Mutations in a minibinder against a plant autophagy-related protein

The target is an autophagy-related protein from flowering plants, a member of the ubiquitin-like ATG8 family.

Target sequence: MAKSSFKLEHPLERRQAEAARIREKYPDRIPVIVEKAERSDIPDIDKKKYLVPADLTVGQFVYVVRKRIKLSSEKAIFIFIKNTLPPTAALMSSIYEENKDEDGFLYMTYSGENTFGF

Starting binder, a helical minibinder of 66 residues: PSLEERVRAVTARLDAILSIAVELPYKEVDKIIRVLEVEERRQTNPRIKEVYKIYIKLLDALDLDQ

The predicted pose of the binder on its target:
Amino acid sequence: MAKSSFKLEHPLERRQAEAARIREKYPDRIPVIVEKAERSDIPDIDKKKYLVPADLTVGQFVYVVRKRIKLSSEKAIFIFIKNTLPPTAALMSSIYEENKDEDGFLYMTYSGENTFGF
Amino acid sequence: PSLEERVRAVTARLDAILSIAVELPYKEVDKIIRVLEVEERRQTNPRIKEVYKIYIKLLDALDLDQ
């Protein structure tokens, strides 16, 4: 089962306040938490919190994540939202409105495997 | 150089900048974005401007409020 270390480290009220602050200060951006799936051998990401332009596509954001973790071109990365692979052509704003957490963040998990959580 | 050659050259340069930017502090990424915004405004060709706009958006995803 996927666990969010961000949720474990930060109380709900703090996460809600932070997401609200981001949305107020940066209305054109989506607050996103990116975390590695526990059982994947893919490199860890050193930065979890992203303010993503609302008109970026999922595929474009995945490209940024690949660059950030310096994943070699021959290795696959899969990004999951609520244990599902989102369409790469979808806008981040659309994904956010449908999938945002109760705290106001969008949670994404990356893995080197097409099977989430394992 | 042809338009296609120019598009490829601009794309390669901006992709290299993105690759470097992922290692930089956010305040340095902001400086890069501002420079590229000026360069984008100077472009007259809409295909070249679009390449700039795409990469500025990608860089903006790295620029976090800390």

The site includes a target helix carrying Gln60, Phe61, Tyr63, Val64, Lys67 and Arg68, and a strand running from Lys49 to Pro53. Around them, the target's Arg29, Lys47 and Lys70 add positive charge. The binder meets this surface with its first and third helices and its C-terminal tail.

Every structure and outcome here reflects how a prediction model sees the interface, and none is a laboratory measurement. Each design is made from, and compared with, the best so far, called the reference.

1. L18W changes a leucine in the binder's first helix that rests against target Tyr63 and Lys67. The design ranks worse, and the starting binder remains the reference. The complex cannot be modelled with confidence, but the indole may be too large for the space between the two helices.

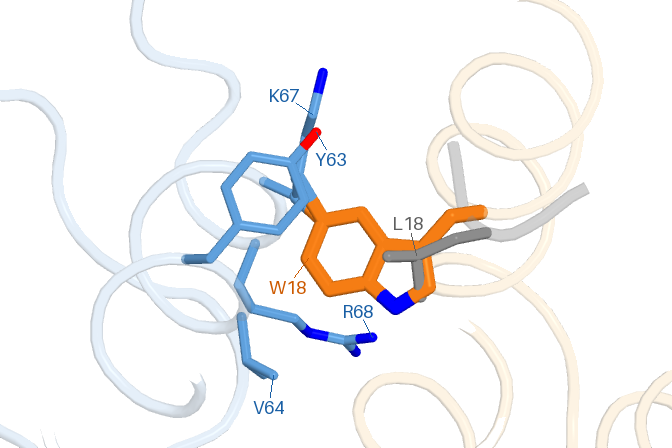
L18W beside target Tyr63, Val64, Lys67 and Arg68, with the old side chain gray, the new one orange and target residues blue. Throughout, dashed lines are the polar contacts of just the one model drawn; the discussion ignores those that don't recur across predictions.

2. S19T/Y26A alters a first-helix serine that hydrogen-bonds to target Lys67 and a second-helix tyrosine with no lasting target contact. Predicted affinity is about the same, and neither mutation is kept. Thr19 makes the same hydrogen bond and Ala26 stays off the interface, so either hydroxyl side chain seems to serve at position 19.

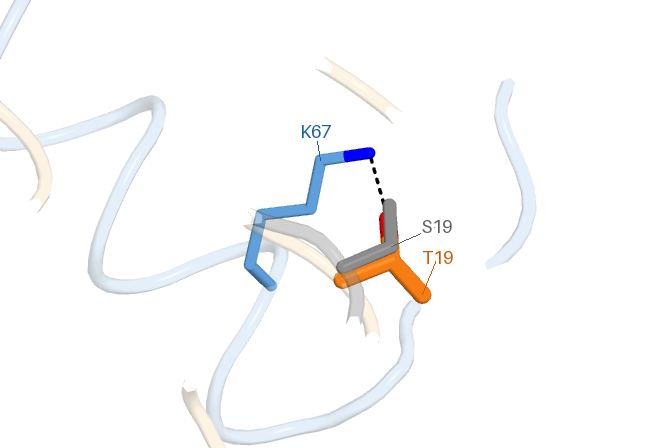
S19T beside target Lys67.

3. D15Y/Y26D changes that tyrosine again, along with Asp15 in the first helix, which hydrogen-bonds to target Tyr63 and forms a salt bridge with Lys67. The pair is expected to hurt and is dropped. No reliable pose emerges. Loss of the carboxylate at position 15 is the likelier cause, although the two mutations cannot be separated here.

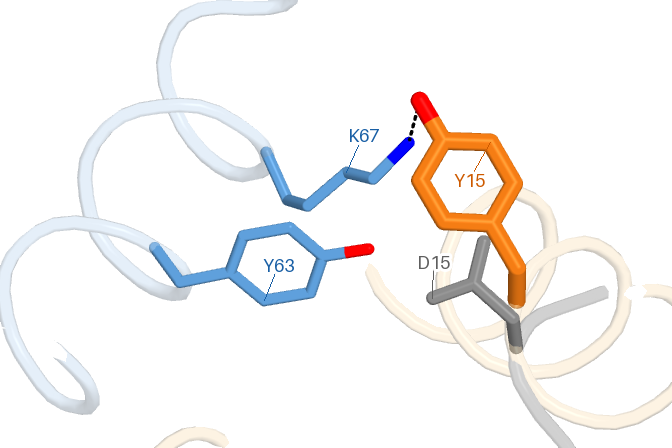
D15Y with target Tyr63 and Lys67.

4. D15Y/L62Y combines the same replacement of Asp15 with a change to a tail leucine that touches target Val64. This design is inferior by the score, and its placement is uncertain. Sharing D15Y with the previous design adds to the suspicion on that mutation, without clearing Tyr62. The reference stands.

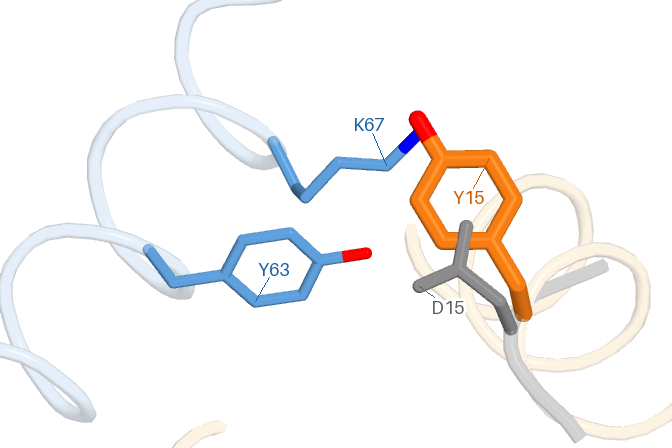
D15Y from the D15Y/L62Y design, near target Tyr63 and Lys67.

5. V22E puts an acid in place of a first-helix valine lying against target Lys67 and Arg68. It is predicted to bind worse and is set aside, with no dependable pose to inspect. Both neighbours are positive, but valine probably covers their hydrocarbon stems, a job for which a carboxylate is poorly suited.

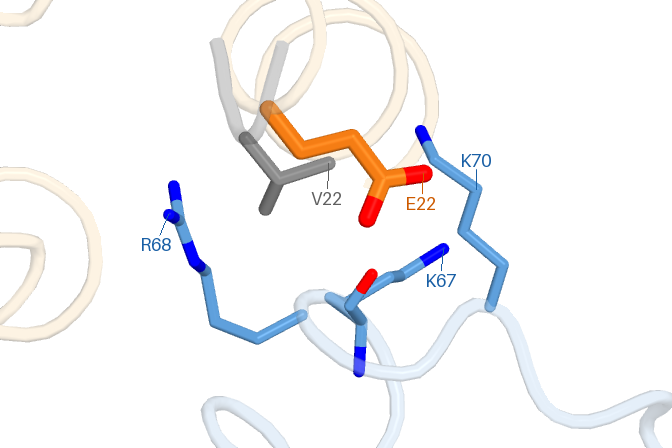
V22E among target Lys67, Arg68 and Lys70.

6. L58M changes a third-helix leucine in contact with target Gln60 and Val64. The design ranks better and becomes the reference. Met58 keeps both contacts and also reaches target Tyr63, while binder Leu62 loses touch with Val64. The longer, unbranched side chain presumably follows the surface of the target helix more closely.

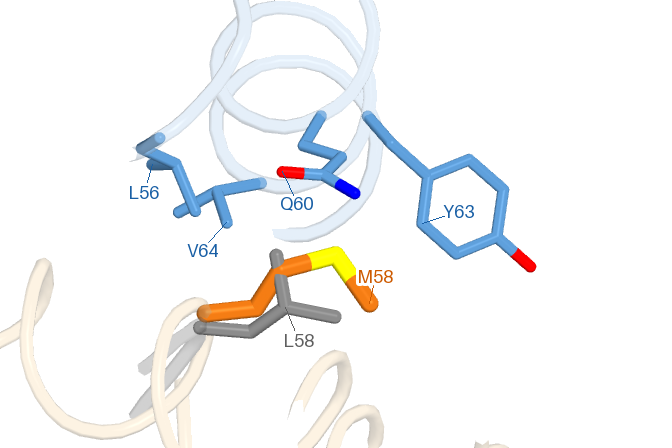
L58M with target Leu56, Gln60, Tyr63 and Val64.

7. D65R reverses the charge of a tail aspartate that, in the new reference, pairs with target Lys49. The ranking hardly moves, so Asp65 stays. Arg65 sits near the like charge of target Arg29, and binder Leu62 regains its contact with Val64. The salt bridge at position 65 apparently contributes little on balance.

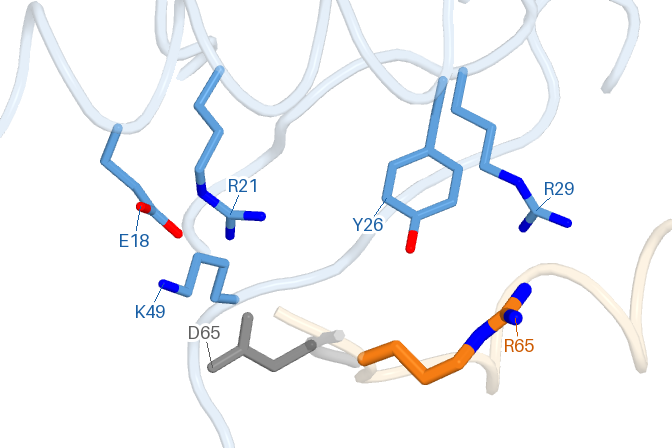
D65R with target Glu18, Arg21, Tyr26, Arg29 and Lys49.

8. K57F/A61W replaces a third-helix lysine paired with target Asp55 and a tail alanine set against target Phe61. Predicted affinity is much lower, and both are discarded. The binder has no well-defined position. Phenylalanine cannot make the salt bridge, and tryptophan may not fit where a methyl group did; either could be responsible.

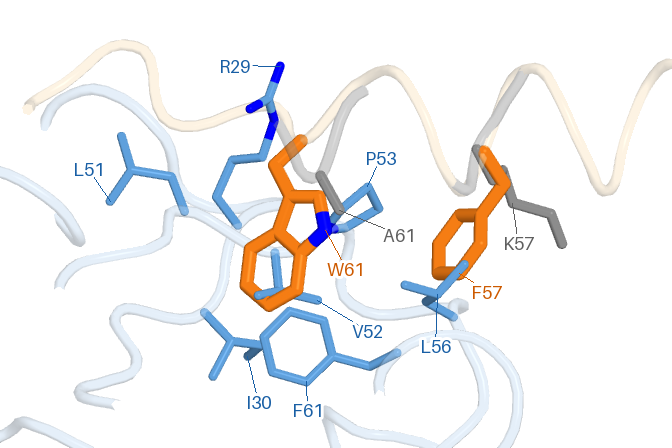
K57F/A61W laid onto the reference pose, with target residues including Val52, Pro53, Leu56 and Phe61.

9. Y55A removes a third-helix ring that only grazes target Tyr63. The design is predicted to bind worse, so Tyr55 is retained. Ala55 makes no steady contact, and binder Asp65 gains a salt bridge to target Arg21. These contacts do not explain the result; the tyrosine may support the binder's own fold.

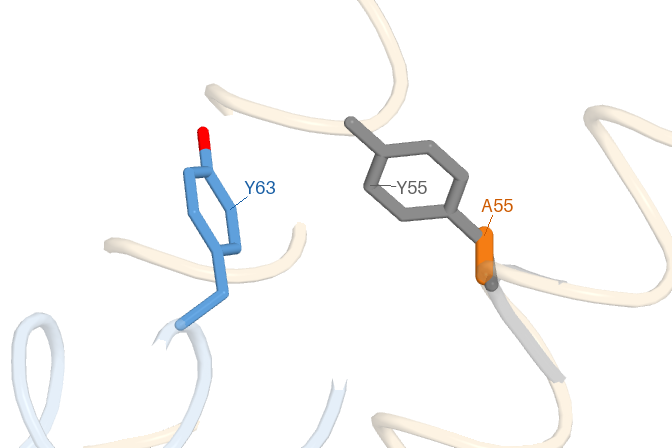
Y55A near target Tyr63.

10. D15F changes only the aspartate that leans on and hydrogen-bonds to target Tyr63 while pairing with Lys67. It ranks far worse and is not kept. No trustworthy pose is obtained. With the two D15Y designs, this suggests that an aromatic ring cannot stand in for a small acid serving two polar partners.

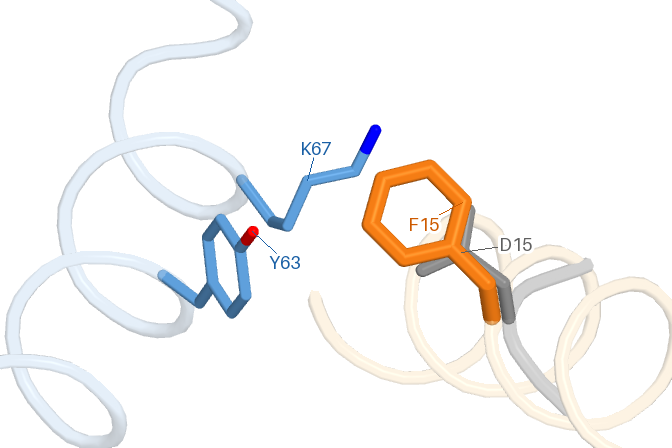
D15F beside target Tyr63 and Lys67.

11. M58K replaces the methionine spanning target Gln60, Tyr63 and Val64. By the score the design is far inferior, and Met58 stays. The complex is too uncertain to read. Lysine is also long and flexible, so the likely trouble is the cost of burying its charge where leucine and methionine both fit.

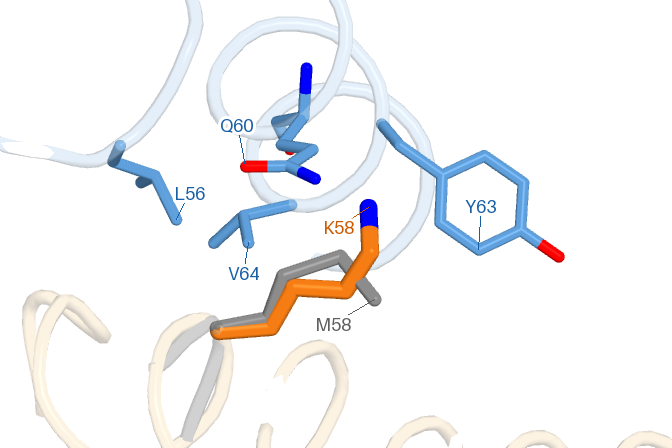
M58K laid onto the reference pose, with target Leu56, Gln60, Tyr63 and Val64.

12. E23N shortens and neutralizes a first-helix glutamate that lies along target Lys70 and forms a salt bridge with it. Predicted binding is essentially unchanged, and the reference holds. Asn23 merely brushes Lys70, while binder Leu62 again touches target Val64. This ion pair seems dispensable, as exposed ones often are.

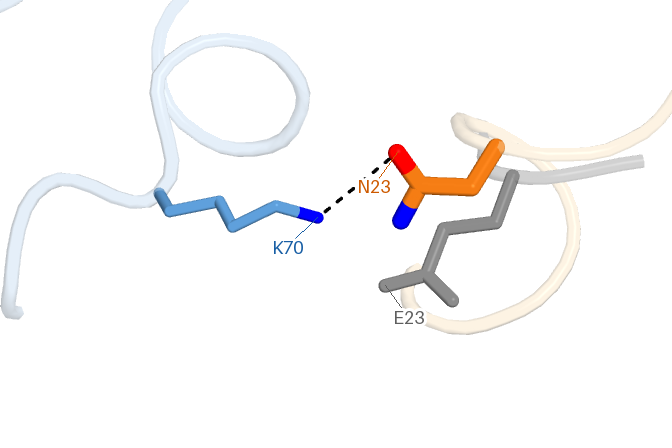
E23N beside target Lys70.

13. L18Q/K57R changes the leucine against target Tyr63 and Lys67 and the lysine paired with target Asp55. The design ranks worse and is dropped. Both new residues keep the old partners. Elsewhere, binder Tyr55 settles against target Tyr63, the tail shifts and binder Glu23 loses its packing on Lys70. A polar amide may be a poor substitute for leucine between the helices, but Arg57 could share the blame.

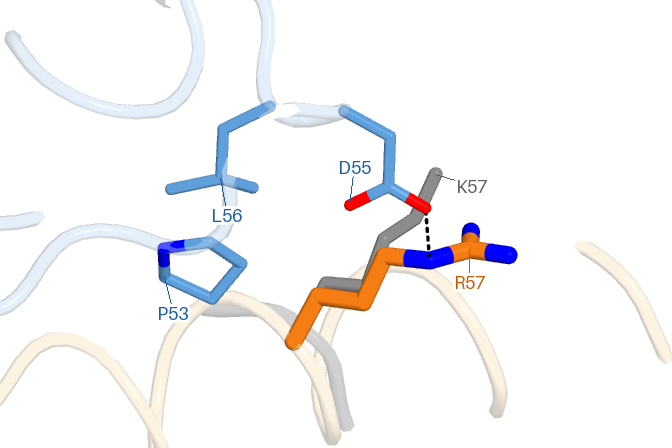
K57R with target Pro53, Asp55 and Leu56.

14. E23D/D60M shortens the glutamate at target Lys70 and replaces a third-helix aspartate that pairs with target Arg29 and touches Pro53. This design is predicted to bind far better, and both mutations enter the reference. Asp23 keeps its salt bridge, and binder Asp65 gains one with target Arg21. Met60 lies against Arg29 and Pro53, hydrogen-bonding to the arginine through its backbone. Since E23N mattered little, nonpolar packing at position 60 is the more plausible source of the gain, though it is not tested alone.

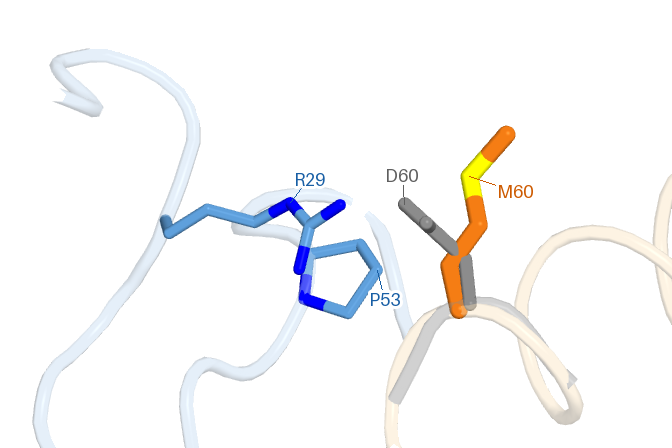
D60M with target Arg29 and Pro53.

15. D65P replaces the tail aspartate, which now pairs with target Arg21 but also lies close to the target's negative Glu18. The mutation is expected to help and is carried forward. Pro65 nestles against target Tyr26, Arg29 and Leu51, with a backbone hydrogen bond to that tyrosine. Binder Leu64 trades target Lys47 for Leu51, and binder Asp63 loses a backbone bond to Leu51. Arginine also removed the negative charge, without benefit, so proline's packing and stiffness probably make the difference.

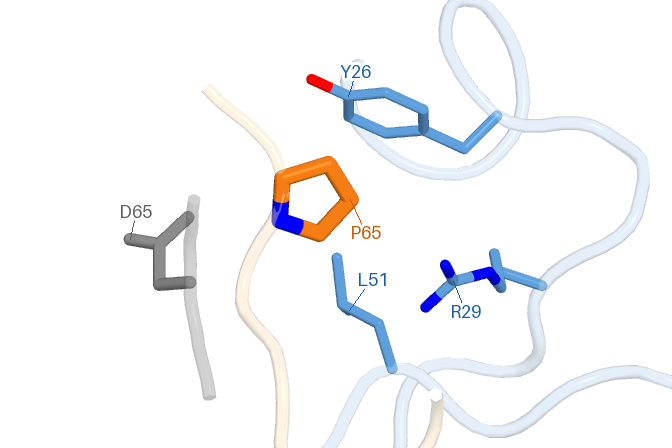
D65P with target Tyr26, Arg29 and Leu51, the old binder laid onto the new pose.

16. I54T/L62E changes a third-helix isoleucine that scarcely reaches target Gln60 and the tail leucine, now against target Val64 and Arg68. The design is superior by the score and becomes the reference. Thr54 contacts Gln60, and Glu62 makes a backbone-to-backbone hydrogen bond with target Leu51. Binder Ala61 picks up Val64 and binder Asp63 pairs with target Lys47, although Lys57 loses its salt bridge to target Asp55. The tail may sit better along the target strand, but neither mutation can be credited alone.

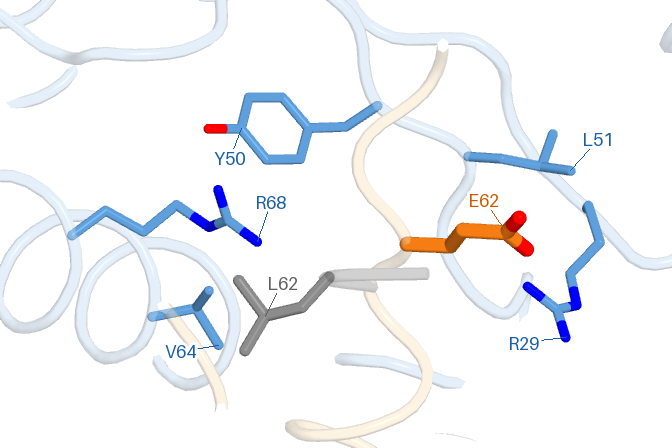
L62E with target Arg29, Tyr50, Leu51, Val64 and Arg68.

17. L64W enlarges a tail leucine that sits against target Lys49, Tyr50 and Leu51, its backbone bonded to that of Lys49. Predicted affinity is far lower, so Leu64 stays. Trp64 touches the same residues plus target Glu18, Ile22, Pro31 and Phe105, but the backbone bond is gone, and binder Asp63 loses packing on target Tyr50 and Arg68. Accommodating the ring may pull the tail off its strand pairing, at a cost the added contacts do not repay.

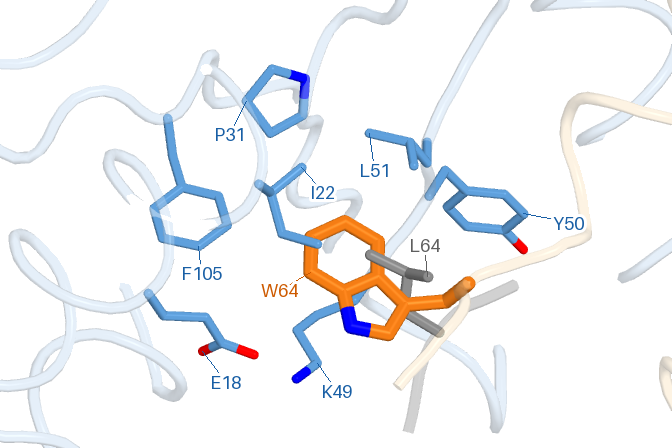
L64W among target Glu18, Ile22, Pro31, Lys49, Tyr50, Leu51 and Phe105.

18. M58L/M60E replaces both third-helix methionines, the first against target Gln60, Tyr63 and Val64, the second on target Pro53 with a backbone bond to Arg29. The design ranks far worse, leaving the reference unchanged. Leu58 no longer reaches Tyr63, Glu60 keeps the backbone bond but leaves Pro53, and binder Ala61 loses target Val52 and Phe61. Reduced nonpolar packing is the likely reason, consistent with designs 6 and 14, though each mutation's share is unknown.

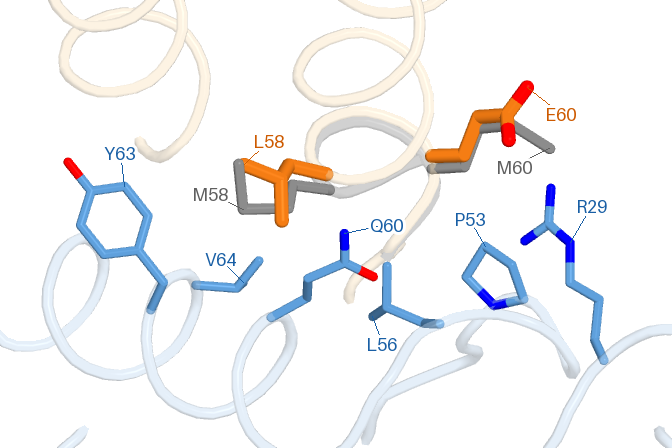
M58L/M60E with target Arg29, Pro53, Leu56, Gln60, Tyr63 and Val64.

The best overall is design 16, which carries E23D/I54T/L58M/D60M/L62E/D65P and is predicted to bind far better than the start.

Final sequence: PSLEERVRAVTARLDAILSIAVDLPYKEVDKIIRVLEVEERRQTNPRIKEVYKTYIKMLMAEDLPQ

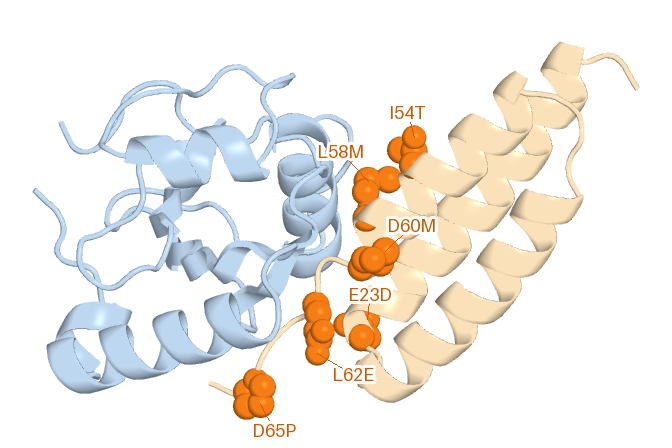
The final complex, with the target pale blue, the binder pale orange and side chains that differ from the start as orange spheres.

On the binder's first helix, the predictions favor an aspartate at position 15 for target Tyr63 and Lys67, with modest aliphatic side chains at 18 and 22. Position 19 appears to accept serine or threonine, and the charge at 23 seems optional. On the third helix they favor methionine at 58, across target Gln60, Tyr63 and Val64, and probably methionine at 60, over target Pro53. Binder Tyr55 is worth keeping despite its marginal contact.

In the tail, the predictions favor backbone pairing with target Lys49 and Leu51, leucine at 64 and proline at 65. The best design also has a small residue at 61, and an acid at 63 that meets target Lys47 and Arg68. They disfavor aromatic rings at 15, tryptophan at 18 or 64 and possibly 61, glutamate at 22 and lysine at 58. Although the site is rich in positive charge, well-fitted nonpolar packing often appears to be worth more here than another salt bridge.